Side-chain changes in a minibinder against a putative acetyltransferase

The target was a putative acetyltransferase from a viral metagenome.

Target sequence: MEIRKAEIDDIPFLAKLGRKFHEDAGFSPIQSYDEMGFQESLMNIVDNPLAILITMWEEEAFVGALSGGLFPNFFAPSETIAQSGFLCVMPEFRKSQAAKDLTGIFEKWAENMGASIVTYFGNTQSLINKFRKRGFKKTDTVMSLRIKE

Starting binder sequence: SRRAIDEIRPKIEKLQPELEKLMEKDPDDPETREEAKRLYQQMVKLVHRLQQLIASGDEKEREEARELIQEVIKMMKELLKNNPGLNQEFFKN

All structures and binding outcomes described here were predicted by computation, and none was measured.

1. The first candidate combined K37R, K45E, N87Y and F91L, and its modelled interface deteriorated relative to the starting design, which remained the baseline. In binder helix 4, Phe91 had rested against target Ile3, Arg4, Lys5, Ile54 and Ile105, whereas leucine reached only Arg4 and Lys5. That loss of hydrophobic contact probably outweighed the new packing of binder Tyr87 against target Trp109 and Met113.

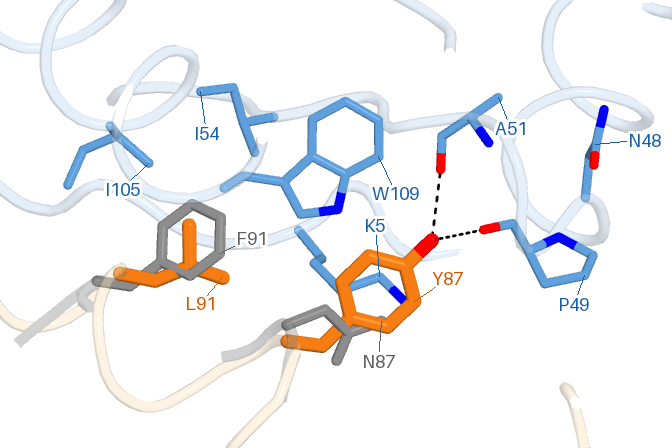
F91L and N87Y, with old side chains in gray, new ones in orange and target residues, including Lys5, Ile54, Ile105 and Trp109, in blue. Throughout, dashed lines are the polar contacts of just the one model drawn; only those that persist from model to model count as bonds in the text.

2. Together, F90L and F91L were predicted to diminish binding. Binder Leu90 gained a backbone hydrogen bond to target Asn112 but left Ile105, Lys108 and Trp109, while binder Leu91 lost target Ile3, Arg4 and Ile54. Neighbouring hydrogen bonds also changed, suggesting that helix 4 had resettled around the smaller side chains.

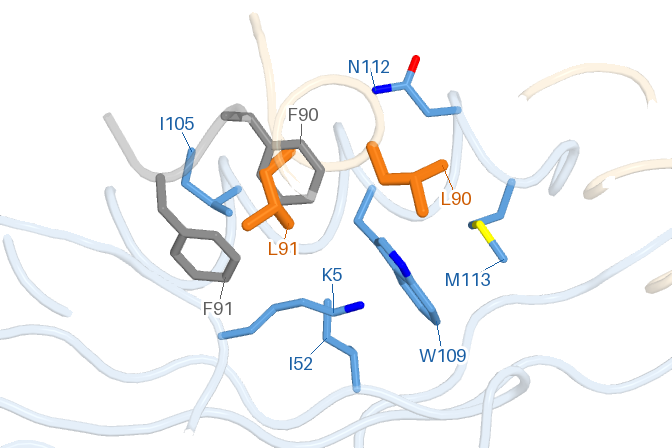
F90L and F91L near target Lys5, Ile105, Trp109 and Asn112, with the old binder superimposed on the new pose.

3. With K37I, H48M, N87I and F90A, predicted binding was essentially unchanged. In binder helix 2, Met48 gave up the histidine's hydrogen bond to the target Leu70 backbone but added contact with Leu50. Binder Ala90 retained target Lys108 and Trp109, while binder Ile37 largely withdrew from target Asn112. Gains and losses may have cancelled, and the baseline stood.

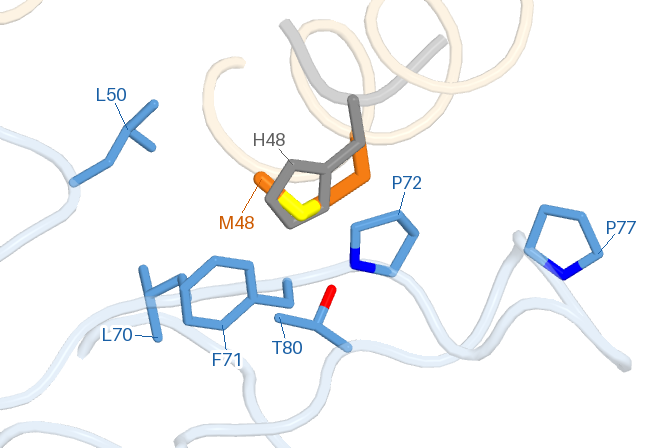
H48M among target Leu50, Leu70, Phe71, Pro72 and Thr80.

4. Pairing H48M with L80Q left the modelled interface about level, and neither change was kept. Methionine again exchanged a hydrogen bond for nonpolar contact, and Gln80 in binder helix 3 only grazed target Pro49, against which leucine had packed. The histidine's hydrogen bond therefore appeared replaceable.

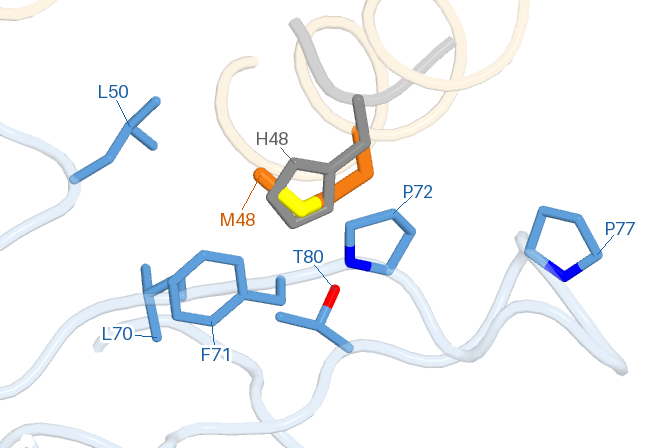
H48M beside target Leu50, Leu70, Phe71 and Pro72.

5. The changes H48M, Q51M, Q52H and E89D improved the modelled interface, and all four entered the baseline. Binder Met51 reached target Phe71 and Pro72, where glutamine had made no lasting contact. Binder His52 kept target Pro77, added packing against Phe74 and hydrogen-bonded to that residue's backbone. Since binder Asp89 made no stable contact and earlier H48M candidates had been neutral, fuller coverage of this nonpolar target loop by positions 51 and 52 was the likeliest explanation, although neither change was isolated.

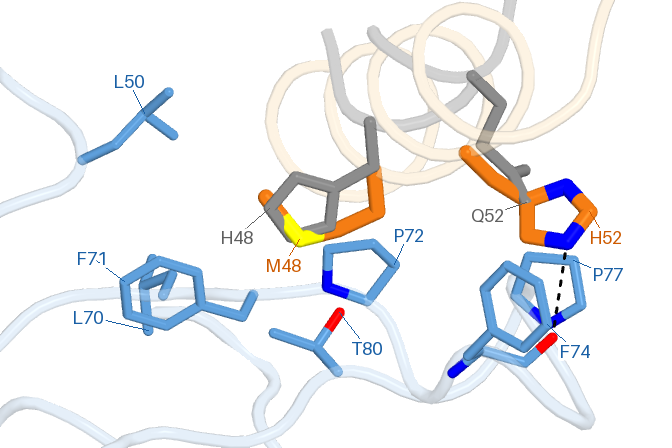
H48M and Q52H along target Leu70, Phe71, Pro72, Phe74 and Pro77.

6. The candidate carrying V47K, L86I, N87M and F91I was predicted to diminish binding sharply. Binder Ile91 lost target Ile3, Lys5 and Ile54, and binder positions 86 and 87 lost their hydrogen bonds to target Asn112 and Trp109, respectively. Binder Lys47 still met target Leu50, but placing a charge beside that hydrophobic residue may have added to the cost.

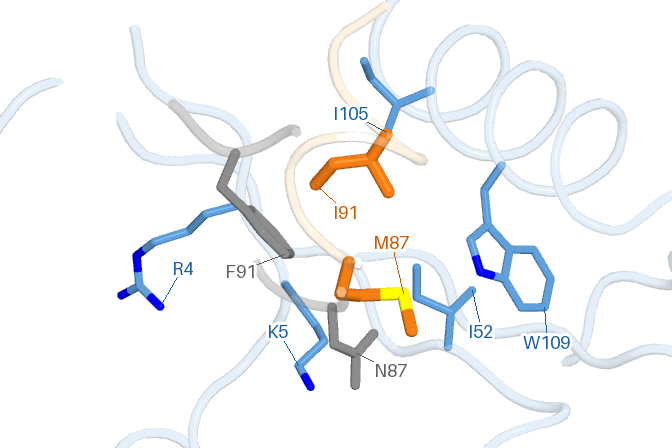
F91I and N87M near target Arg4, Lys5, Ile105 and Trp109, with the old binder superimposed on the new pose.

7. Under R49K and K77N, the modelled interface deteriorated. Binder Lys77 had formed a salt bridge with target Asp47, whereas the shorter, neutral asparagine touched only target Pro49. Binder Arg49 had been marginal to the interface, so the lost charge pair seemed the more probable cause.

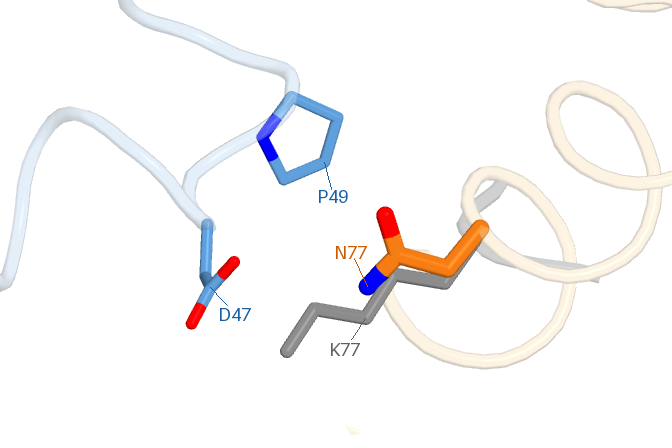
K77N beside target Asp47 and Pro49.

8. N87I with F90A was predicted to boost binding, and both changes were carried forward. Binder Ile87 gave up a hydrogen bond to target Trp109 and only brushed the surrounding surface. Binder Ala90 kept target Lys108 and Trp109 but not Ile52 or Ile105. These reduced contacts did not explain the gain, and the same pair had brought no net benefit alongside other changes in candidate 3.

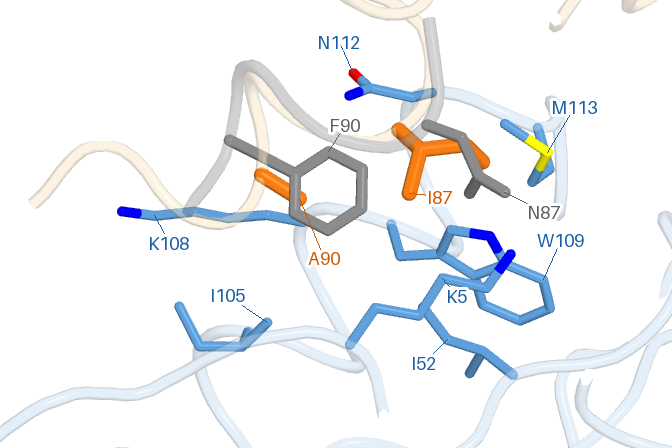
F90A and N87I near target Lys5, Ile52, Ile105, Lys108 and Trp109.

9. Introducing I73K, K77R, L80F and K92E diminished predicted binding. Binder Arg77 preserved the salt bridge to target Asp47 and added a hydrogen bond to its backbone. However, binder Phe80 lost contact with target Pro49, and binder Lys73 brought a charge to that proline. Poorer nonpolar enclosure of its ring may have been responsible.

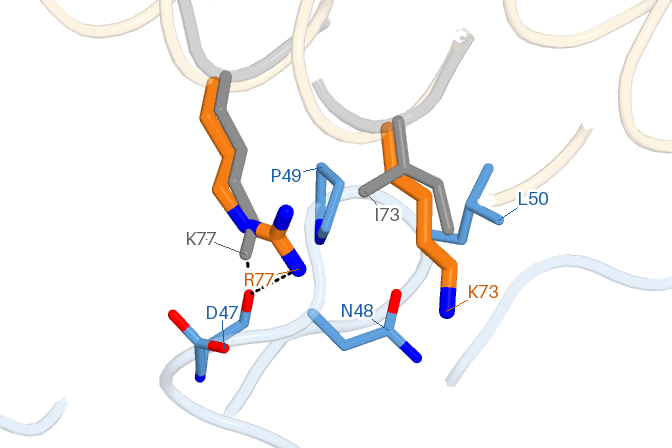
K77R and I73K facing target Asp47, Asn48, Pro49 and Leu50.

10. With Y40V, M48Y, H52L and A90L, the modelled interface deteriorated markedly. Binder Val40 and Leu52 lacked the polar groups that had hydrogen-bonded to the target backbone at Pro49 and Phe74, and binder Met51 lost target Pro72. A new hydrogen bond from binder Tyr48 to the target Leu70 backbone apparently could not compensate.

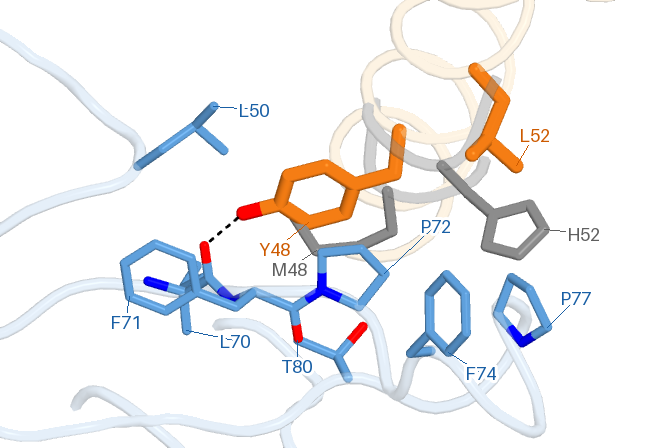
M48Y and H52L beside target Leu70, Pro72, Phe74 and Pro77.

11. V47T, D89E, A90G and N93D together greatly diminished predicted binding. Lacking alanine's methyl group, binder Gly90 no longer packed against target Lys108 and Trp109, and glycine may also have loosened helix 4. Binder Thr47 set a polar side chain against target Leu50, while binder positions 89 and 93 lost their faint contacts.

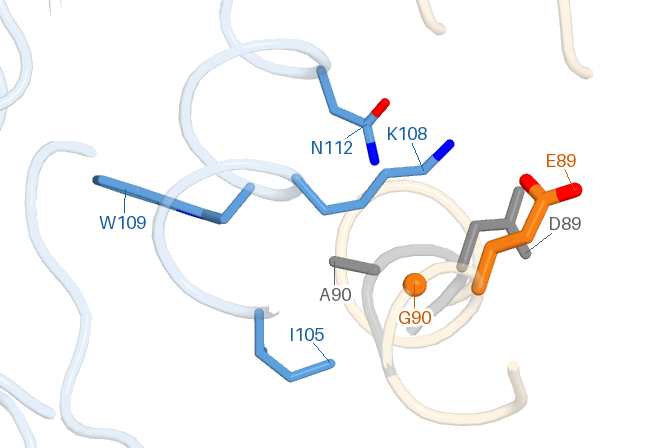
A90G and D89E near target Ile105, Lys108, Trp109 and Asn112.

12. The combination of Y40W, K77I, L86K and F91P caused a severe deterioration of the modelled interface. Binder Pro91 retained only target Ile105, and its neighbour Ala90 lost its packing, consistent with proline distorting the helix. The hydrogen bond to target Pro49 and the salt bridge to Asp47 also disappeared, so no single loss could be blamed.

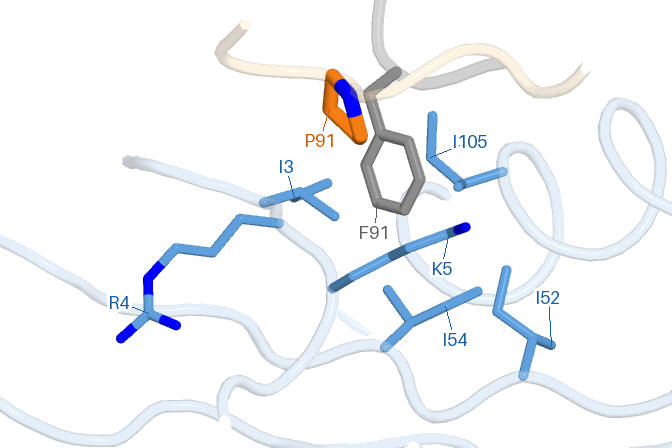
F91P beside target Ile3, Arg4, Lys5, Ile52, Ile54 and Ile105.

13. K21E and L39V made no appreciable difference to predicted binding and were not retained. These positions, in binder helices 1 and 2, had no persistent contact with the target before or after the changes.

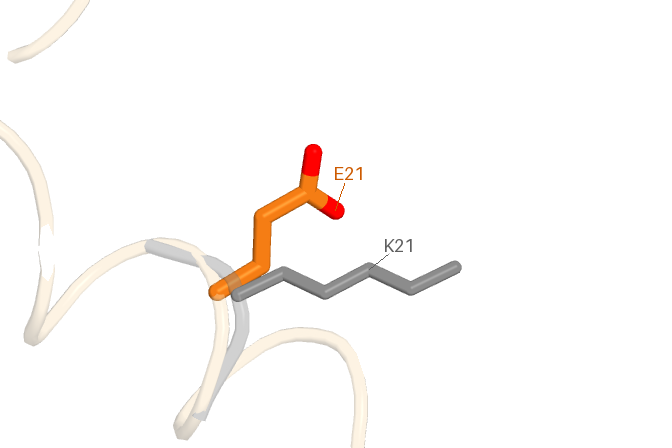
K21E, with no target residue near enough to be drawn.

14. For L80F, I87L, A90V and F91V, the prediction was a steep fall in binding. Binder Val91 reached only Lys5 and Ile105 of the broad target patch that phenylalanine had covered, and binder Phe80 again left target Pro49. Binder Val90 added target Ile105 and Asn112, evidently too little to offset these losses.

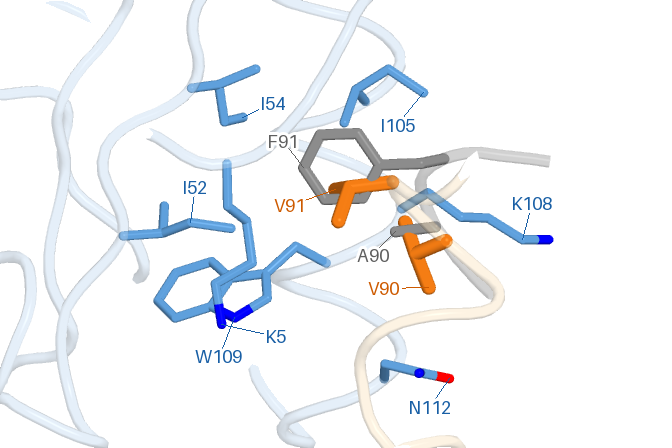
F91V and A90V near target Lys5, Ile54, Ile105, Lys108 and Trp109.

15. After I73L, K74R, L86V and A90P, the modelled interface deteriorated. Binder Pro90 kept alanine's partners, binder Leu73 added target Leu50, and the binder backbone at Val86 hydrogen-bonded to target Asn112. Apart from binder Leu80 leaving target Pro49, the contacts offered little explanation, though proline may have strained helix 4.

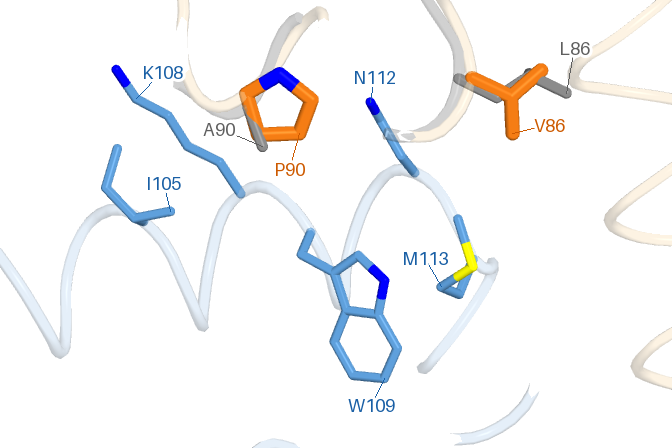
A90P and L86V beside target Lys108, Trp109, Asn112 and Met113.

16. V44Q, K45D, M76F and F91Y were predicted to diminish binding drastically. The binder could not be placed reliably, so its new contacts were unknown. Previously, binder Val44 had met target Leu70, binder Met76 had covered target Pro49 and Leu50, and binder Phe91 had occupied the isoleucine-rich patch. Added polarity or bulk plausibly suited these nonpolar sites poorly.

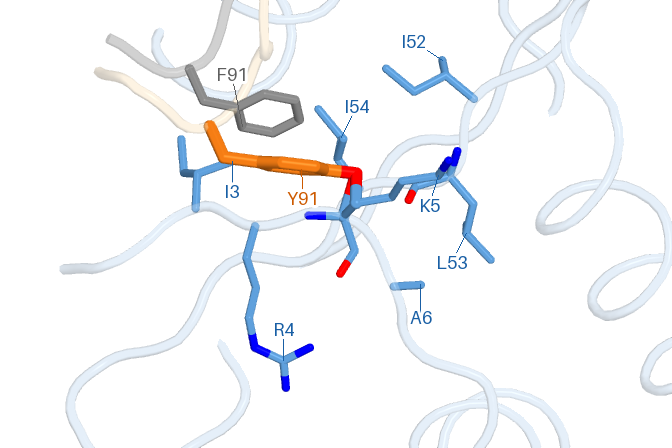
F91Y with target Ile3, Arg4, Lys5, Ile52 and Ile54.

17. With A55Q and L86V, predicted binding held about steady, leaving the baseline in place. Binder Gln55 newly touched target Phe74, and binder Val86 formed a backbone hydrogen bond to target Asn112. These additions, apparently peripheral, brought no clear benefit.

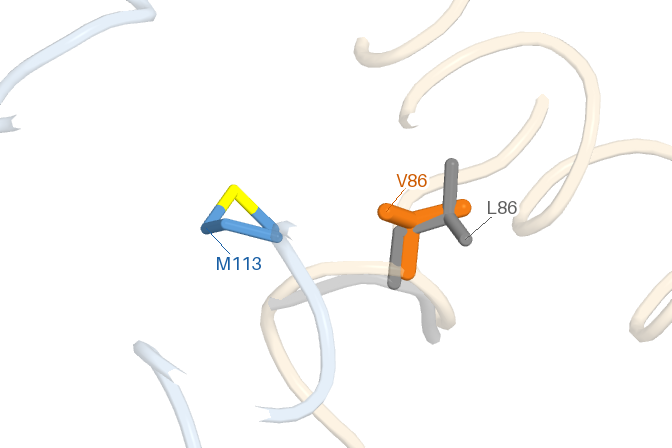
L86V beside target Met113.

The best design overall was candidate 8, which carried H48M, Q51M, Q52H, N87I, E89D and F90A. Its interface was modelled with confidence, and its predicted binding was far better than that of the starting design.

Final binder sequence: SRRAIDEIRPKIEKLQPELEKLMEKDPDDPETREEAKRLYQQMVKLVMRLMHLIASGDEKEREEARELIQEVIKMMKELLKNNPGLIQDAFKN

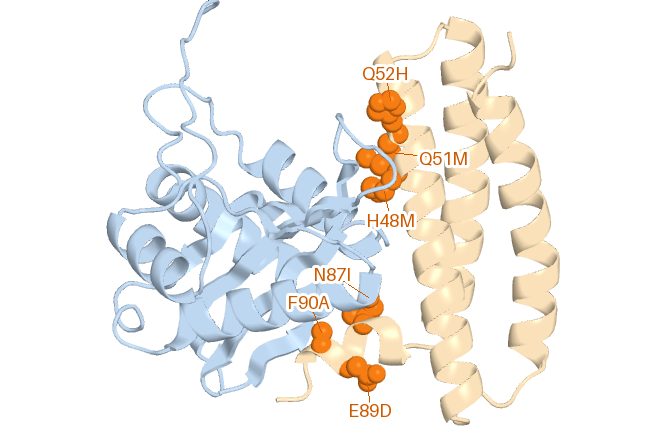
The final complex, with the target in pale blue, the binder in pale orange and side chains differing from the start as orange spheres.

In binder helix 2, the predictions favored Met48, Met51 and His52 along the target loop from Leu70 to Thr80, combining flexible nonpolar packing with a hydrogen bond to the backbone. They also favored keeping binder Tyr40 for its hydrogen bond to target Pro49, and small hydrophobic residues at binder positions 44 and 47. In helix 3, the preferred arrangement placed nonpolar Ile73, Met76 and Leu80 around target Pro49, with binder Lys77 pairing with target Asp47.

In helix 4, the predictions favored Ile87 together with a small Ala90, and an aromatic Phe91 spanning target Ile3, Ile52, Ile54 and Ile105. Every candidate that replaced this phenylalanine fared worse, although each carried other changes. With the same caveat, the predictions argued against glycine or proline in helix 4, polar side chains at binder positions 44, 47 and 73, and removal of the polar partners of target Asp47, Pro49 and Phe74.